# Minibinder substitutions against a family 3 glycoside hydrolase

The surface covered by the binder centred on a helix at the start of the target sequence, rich in leucine at one end and mixing small and charged residues toward the other. A nearby tryptophan-bearing stretch and neighbouring loops completed the site. The target was a glycoside hydrolase family 3 C-terminal domain-containing protein from flowering plants (Mesangiospermae), and the sequence may represent one domain of it. The 84-residue minibinder met it mainly through helices 1 and 3.

Target sequence: MLSRLLFQLHRDLGREAVRKSMVLLKNGNDPQKPFLPLNRNCQKILVAGSHADNLGYQCGGWTITWYGLSGRITVGTTILEAINKAVGDEVEVIYEENPSAEFLSGQNFSYAVVAIGEAPYAEFTGDNLELNIPFNGTNIACSIADKIPTLTIIISGRPLVIEPRLLEKTESLIAAWLPGSEGDGVADVLFGDYEFEGRLPVTWFKDVGQLPLNHGQEPYDPLFPFGFGLTCGK

Starting binder: SSEDFLEYINRTMDEALRIFKIAIREMARENPNSGMDPDEVIRQGEELLERLKREVREAFEAGDNARAAQLALQFIDIMAAIIS

Here is the predicted structure of the unmutated complex.
């Protein structure tokens, strides 16, 4: 009974936190033709990537410990589930983690949402600074973006390498950090029910050789600077 | 606004602690031979909350809304785990 009240407090705060922390890094190539918010008035959309339907990947490894317990939650809504709820039953949502080129050519998708990112607990592996997107995520996103207007969502506790080809090919790019249990908060922003408010709390580097790269440093040549964040109106 | 979100985080943690205190007192009353000291458990919860509020403020001032919220979410999860 009382634990259910705590669960509801978690769900409510978690959903609001996603709305407040998602950062829009790119939204279309033409400022007068933004790609986001996504259109619900379509027949078929693709959801893809290793992080689209995996609640464990939405949650990081960072925890607080008290009385030998950790604060990690394991119940919630995936990004795929949230998108399904947001678009309703009249839109066909197809999930393929890594669709083949043949699959993509045989379908008529209005757009794709590709969720990729790093493994849980990756930020605790020490100073290994490769920081490439694992699970073939960049290749998956690029292959989809070559054929379908694509939103790419990066699920990570820190900036990862964004290859120039990915940035070029994807219509829109979002840093969603670690949405935890609250995939619904991601959908709230993707479909325009809530505006993007997030700004980068750290510098997004171009390559790992720049690290450490902090605001105020000389030279300062980031991919996206500290405080960067677009809105759908730009 | 940003300040509204910080206030929301703090109010949510306060509410979580309030619920936790009620549950701890009930658990102690229902199991008087457990050896649990509800006042001490509650005092330690209050200390944790005060430390987390400082960490939340620091994260918020650094512009890291996600980290600020994650501290509060983990506090709630710990409270829930103890009383479940």
């Amino acid at each position: 009974m009382l634990s259910r009240l705590l669960f509801q407090l978690h769900r409510d705060l978690g959903r609001e936190a996603v709305r407040k922390s998602m950062v829009l890094l790119k939204n279309g190539n033409d400022p007068q033709k933004p790609f986001l918010p996504l259109n619900r008035n379509c027949q078929k959309i693709l959801v893809a990537g290793s992080h689209a339907d995996n609640l464990g990947y939405q949650c990081g490894g960072w925890t607080i410990t008290w009385y030998g317990l950790s604060g990690r939650i394991t119940v919630g809504t995936t990004i795929l589930e949230a998108i399904n709820k947001a678009v309703g039953d009249e839109v066909e949502v197809i999930y393929e983690e890594n669709p083949s080129a043949e699959f993509l050519s045989g379908q008529n998708f209005s757009y794709a949402v590709v969720a990729i990112g790093e493994a849980p607990y990756a930020e605790f592996t020490g100073d290994n600074l490769e920081l490439n997107i694992p699970f073939n995520g960049t290749n998956i996103a690029c292959s989809i973006a070559d054929k379908i207007p694509t939103l790419t969502i990066i699920i990570s506790g820190r900036p990862l390498v964004i290859e120039p080809r990915l940035l070029e090919k994807t219509e829109s790019l979002i840093a969603a950090w670690l949405p935890g249990s609250e995939g619904d908060g991601v959908a709230d922003v993707l479909f325009g029910d809530y505006e993007f408010e997030g700004r980068l709390p750290v510098t997004w580097f171009k390559d790992v050789g720049q690290l450490p790269l902090n605001h105020g440093q000389e030279p300062y040549d980031p991919l996206f600077p500290f405080g960067f964040g677009l809105t759908c109106g730009k | 606004s940003s300040e509204d979100f910080l206030e929301y985080i703090n109010r949510t943690m306060d509410e979580a602690l309030r619920i936790f205190k009620i549950a701890i007192r009930e658990m102690a009353r229902e199991n008087p031979n457990s050896g649990m000291d509800p006042d001490e458990v509650i005092r330690q919860g209050e200390e944790l909350l005060e430390r987390l509020k400082r960490e939340v403020r620091e994260a918020f001032e650094a512009g890291d809304n996600a980290r600020a919220a994650q501290l509060a979410l983990q506090f709630i999860d710990i409270m829930a785990a103890i009383i479940s």

All structures and all gains, losses and neutral effects described here were computed, not measured.

## Step 1: R67→M and M79→V

After R67→M and M79→V, the binder showed a large loss in predicted affinity relative to the starting design. In binder helix 3, R67 had rested against target W62, and M79 against target W66. Long side chains can cover much of a tryptophan ring, and the shorter replacements may have covered too little. The variant could not be placed reliably on the target, however, and the two effects could not be separated. Neither substitution was kept.

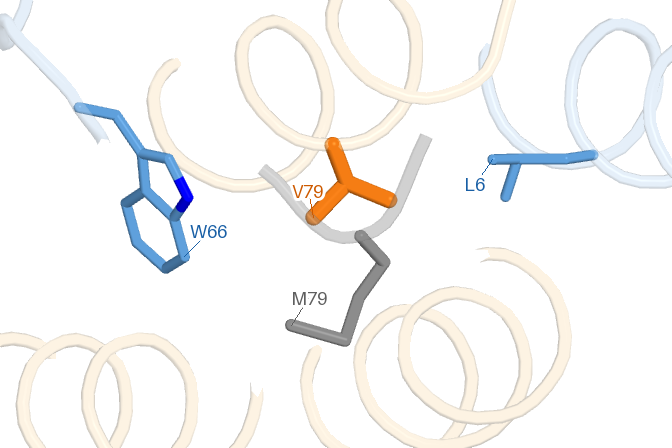
M79→V beside target L6 and W66, with the old side chain gray, the new one orange and target residues blue. These views use one predicted model apiece and draw its polar contacts as dashes; the text counts only contacts that most of the models share.

## Step 2: N65→V

With the starting design as the baseline, N65→V raised predicted affinity. Binder N65, at the beginning of helix 3, had formed a hydrogen bond to the backbone of target K20, whereas valine only grazed that residue. Elsewhere, binder F5 gained contact with target L13, and binder Q70 lost contact with target W62. Valine may have suited the hydrocarbon stem of the lysine, although so light a contact did not explain the gain well. V65 was carried forward.

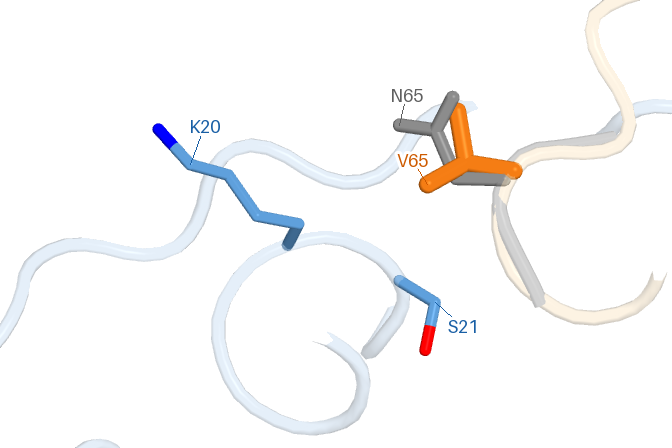
N65→V beside target K20 and S21.

## Step 3: I9→M and Q74→N

Introducing I9→M and Q74→N brought an improvement in modelled binding over the best design so far. Binder position 9, in helix 1, just brushed target L13 with either side chain. In helix 3, Q74 had hydrogen-bonded to target T63 and I64 and lain against the latter, while the shorter asparagine held no lasting contact.

Meanwhile, binder V65 settled against target K20 and S21, and binder A69 against target A17. Releasing the glutamine's bonds may have let helix 3 sit better along the target helix, but neither substitution was tested alone. Both were kept.

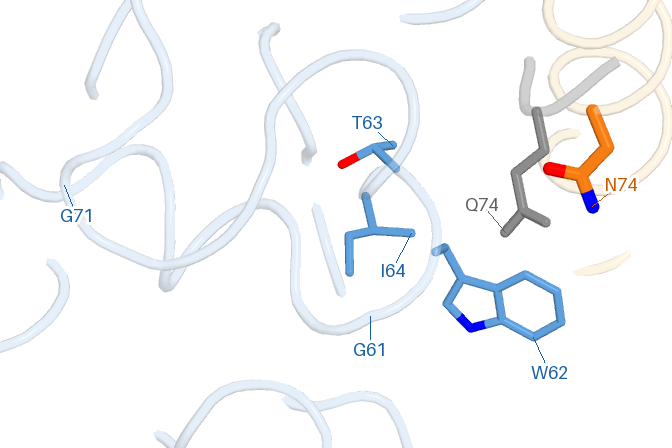
Q74→N with target G61, W62, T63, I64 and G71.

## Step 4: F5→M, R67→Y and A80→G

Carrying F5→M, R67→Y and A80→G, the binder was predicted to be weaker than the best design so far. In helix 1, F5 had spanned target L13, E16, A17 and K20, and methionine no longer covered L13. In helix 3, Y67 picked up target W62, but G80 hardly reached target L6, where alanine had met both L6 and W66. Binder A69 also lost target A17, and binder I83 lost target S3.

Thinner packing and glycine's poor helix propensity may have outweighed the new aromatic contact. All three substitutions were dropped.

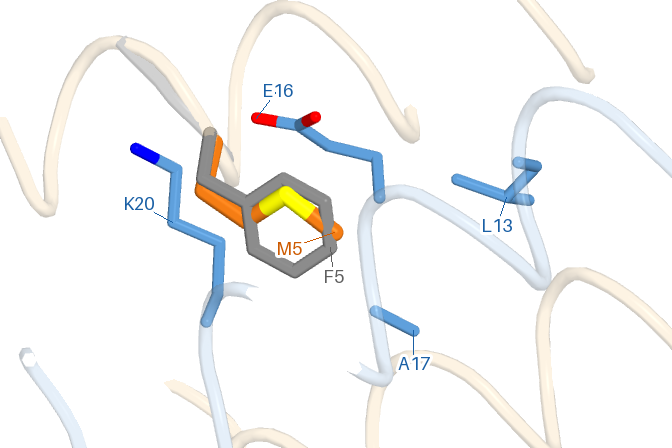
F5→M with target L13, E16, A17 and K20.

## Step 5: A23→G, E61→D and I78→Q

When A23→G, E61→D and I78→Q were introduced, computed binding improved on the best design so far. Binder A23 in helix 1 had leaned on target L2, which glycine scarcely touched. Position 61 in helix 2 and position 78 in helix 3 had no stable target contact just before or after the change, and binder I83 lost target S3. These contacts did not account for the gain. The three substitutions went forward together.

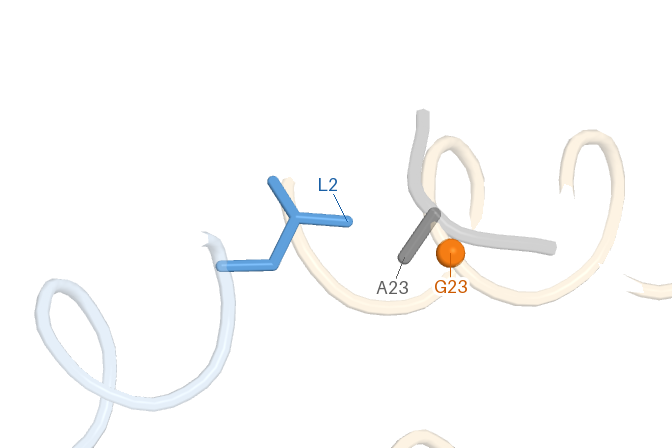
A23→G beside target L2.

## Step 6: E26→R, A69→V and L73→N

After E26→R, A69→V and L73→N, predicted affinity fell far below that of the best design so far. No dependable bound arrangement emerged. Binder E26 had only skimmed target L2, but helix 3 had fitted A69 against target A17 and L73 against target H10, L13 and G14. Valine could have crowded the first site, while asparagine would have put a polar amide where leucine had supplied nonpolar packing. The set was discarded.

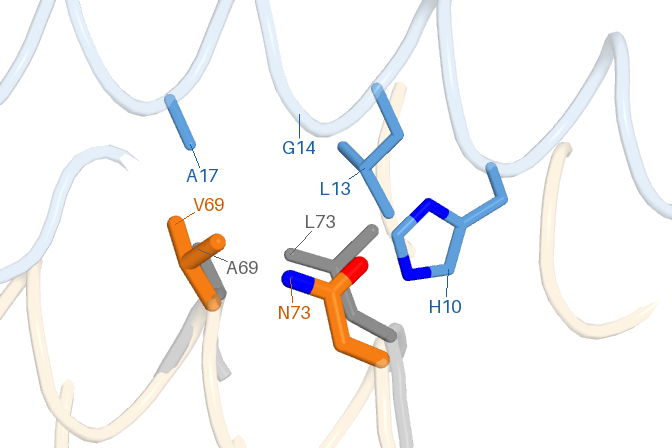
L73→N and A69→V laid onto the earlier design's pose, with target H10, L13, G14 and A17.

## Step 7: Y8→L

With the best design so far as the baseline, Y8→L lowered predicted affinity. Leucine in this helix 1 position kept the tyrosine's partners, target L13 and E16. Binder M9 gained contact with target L13, while binder I83 lost target L2. Tyrosine's broad ring and polar tip plausibly suited a leucine–glutamate patch better than a purely aliphatic side chain did. Y8 was retained.

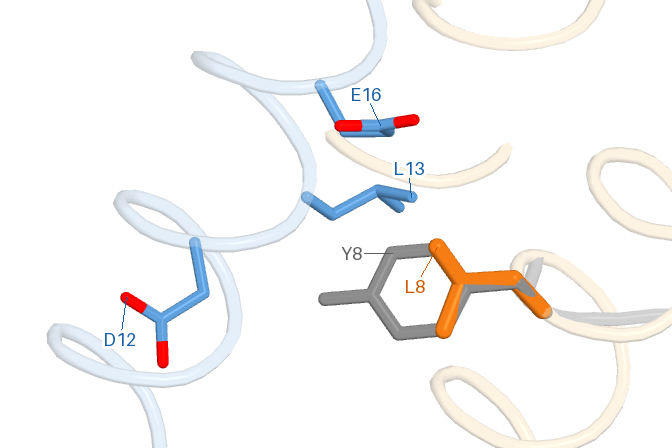
Y8→L with target D12, L13 and E16.

## Step 8: T12→F, I19→Y and D64→M

Introducing T12→F, I19→Y and D64→M produced a steep decline in modelled binding from the best design so far. In helix 1, T12 had sat against target L9 and L13, and I19 among target L2, L5 and L6. Binder loop residue D64 had met target P201. Two aromatic rings may have been too bulky for the closely paired helices, though the variant's placement was too uncertain to show this. None of the three was kept.

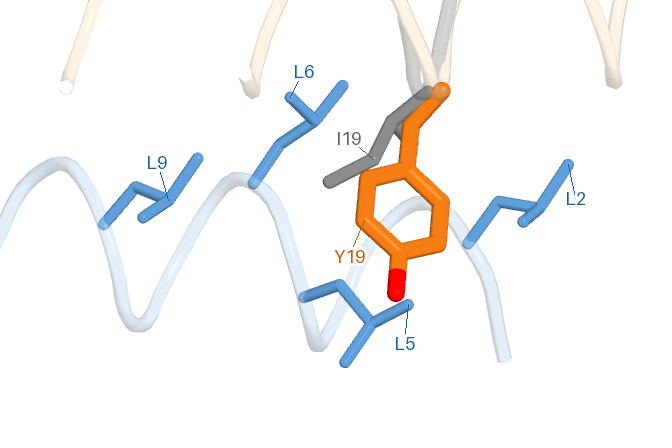
I19→Y laid onto the earlier design's pose, with target L2, L5, L6 and L9.

## Step 9: F5→M, A16→M and L73→S

Carrying F5→M, A16→M and L73→S, the binder was expected to be much weaker than the best design so far. Its position on the target was unresolved. Binder F5 had covered target L13, E16, A17 and K20, and binder A16 had lightly touched target L6 and L9. Serine at binder position 73 probably gave up much of the packing against target H10, L13 and G14. That reading agreed with step 6, although either methionine could also have contributed. The variant was set aside.

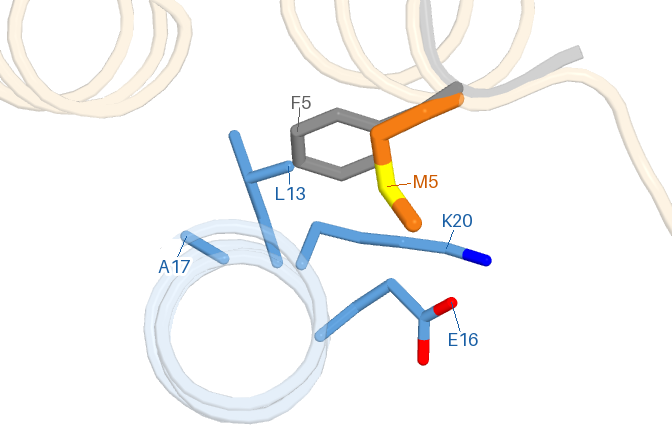
F5→M laid onto the earlier design's pose, with target L13, E16, A17 and K20.

## Step 10: V65→D and Q70→V

When V65→D and Q70→V entered helix 3, computed binding weakened sharply against the best design so far. Binder V65 had nestled against target K20 and S21, while Q70 had no persistent partner. Aspartate can pair with lysine, but no trustworthy complex supported that here. The cost of partly burying a charge may have mattered, as may valine's weak helix preference at position 70. Both substitutions were dropped.

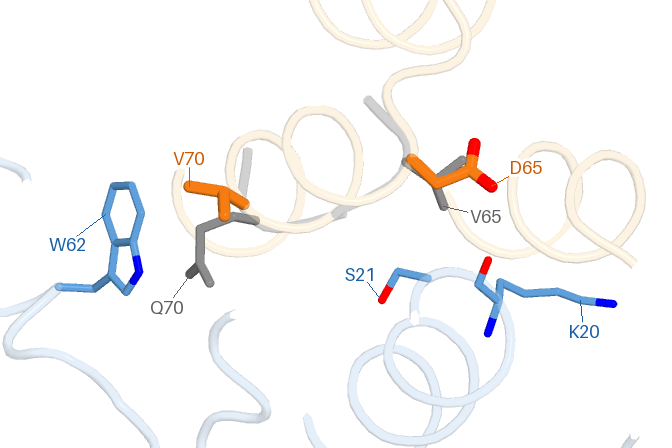
V65→D and Q70→V laid onto the earlier design's pose, with target K20, S21 and W62.

## Step 11: G23→S and I76→K

After G23→S and I76→K, the binder showed a large predicted loss in affinity relative to the best design so far. The model gave no clear binding mode. Binder G23 had been at the fringe of target L2, whereas I76 in helix 3 had pressed against target L6, L9 and H10. A charge among those leucines seemed the likelier cause, though it was not isolated. Neither change went forward.

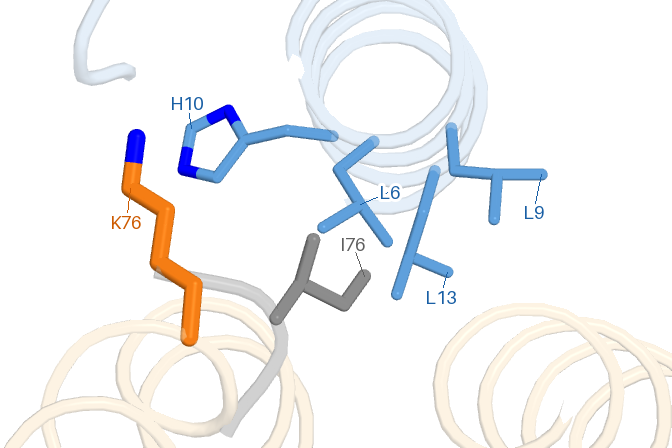
I76→K laid onto the earlier design's pose, with target L6, L9, H10 and L13.

## Step 12: L73→M

With the best design so far as the baseline, L73→M kept predicted affinity about level. Methionine reached the same target residues from helix 3: H10, L13 and G14. Together with the asparagine and serine variants, this suggested that nonpolar bulk mattered more here than leucine's exact shape. L73 stayed.

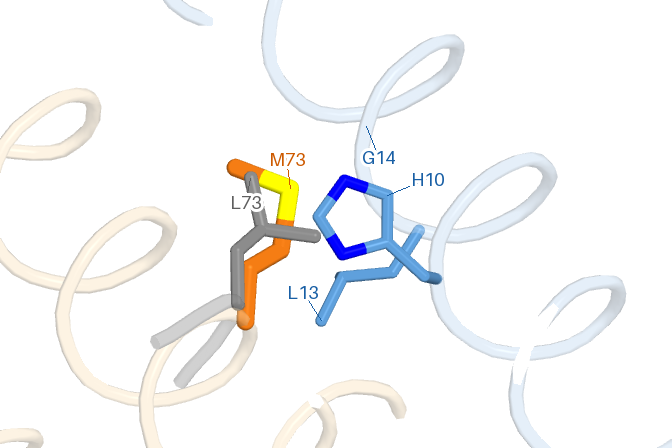
L73→M with target H10, L13 and G14.

## Step 13: I22→V

Introducing I22→V gave essentially no shift in modelled binding from the best design so far. Both side chains rested on target L2 from helix 1, so isoleucine's extra carbon apparently added little at this edge of the site. I22 was retained.

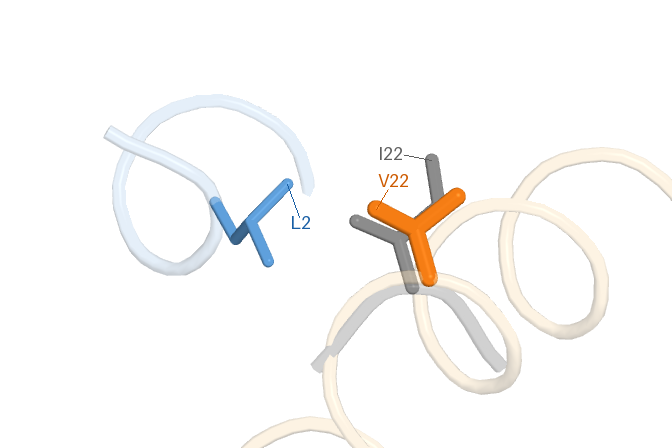
I22→V beside target L2.

## Step 14: E15→S and A69→Q

Carrying E15→S and A69→Q, the binder was predicted to be far weaker than the best design so far. It could not be positioned with confidence. Binder E15 had lain along target L9, which serine might not reach. Binder A69 had faced target A17, an alanine pairing that probably left little room for glutamine, or for valine in step 6. Neither substitution could be blamed alone, and both were discarded.

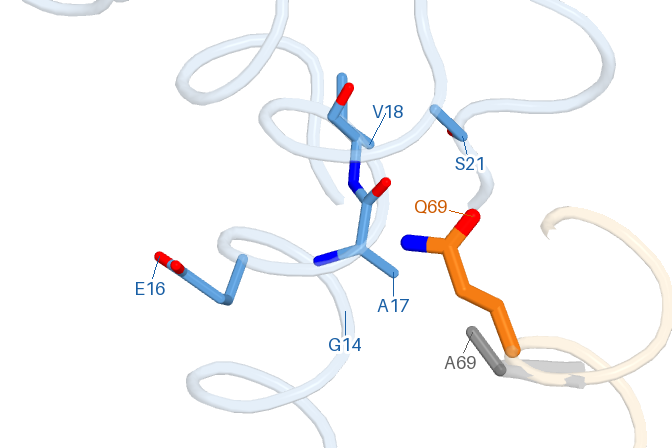
A69→Q laid onto the earlier design's pose, with target G14, E16, A17, V18 and S21.

## Step 15: Y8→E and A80→F

When Y8→E and A80→F were introduced, computed binding weakened relative to the best design so far. Binder E8 still touched target L13 but brought a negative charge close to target E16. Binder F80 kept the alanine's contact with target L6 and added S3, and binder M9 gained target L13. Repulsion and loss of the tyrosine ring may have outweighed the added packing, although the phenylalanine's own effect was unknown. The pair was not kept.

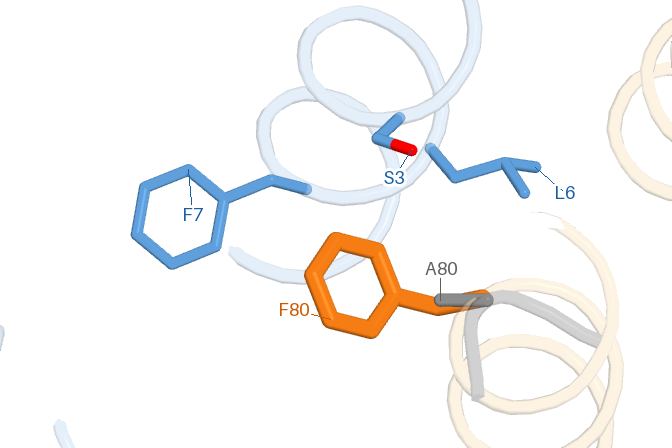
A80→F with target S3, L6 and F7.

## The design with I9→M, A23→G, E61→D, N65→V, Q74→N and I78→Q

The overall best design came from step 5 and included the substitutions of steps 2 and 3. It was predicted to bind far better than the start, with a confidently modelled interface.

Final binder: SSEDFLEYMNRTMDEALRIFKIGIREMARENPNSGMDPDEVIRQGEELLERLKREVREAFDAGDVARAAQLALNFIDQMAAIIS

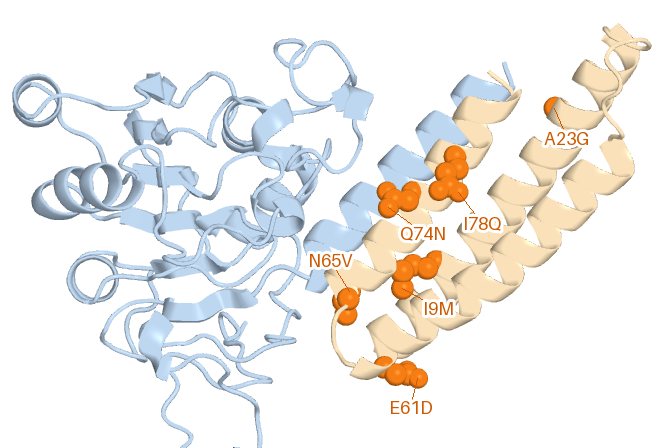
The whole final complex, with the target pale blue, the binder pale orange and side chains that differ from the start as orange spheres.

## What the predictions favored

The predictions favored a mostly nonpolar face fitted closely to the target helix from L2 to S21. Steady contacts with the target stretch around W62 and W66 were absent from the final design.

On binder helix 1, the favored pattern was aromatic F5 and Y8 over target L13 and E16, with the moderately sized T12, E15 and I19 along the target's leucines. Binder position 22 accepted isoleucine or valine.

On helix 3, it was valine at 65, small alanines at 69 and 80, leucine or methionine at 73, and a hydrophobic isoleucine at 76. Binder D64 met target P201 from the preceding loop. Binder A66 against target W177, binder D77 hydrogen-bonded to target H10, and binder I83 against target L2 and L6 completed the interface, but those three were never varied.

The most direct warning was against replacing binder Y8. Combined substitutions also argued, less directly, against methionine at binder position 5, added bulk at 12, 19 or 69, polar side chains at 73, and charge at 65 or 76.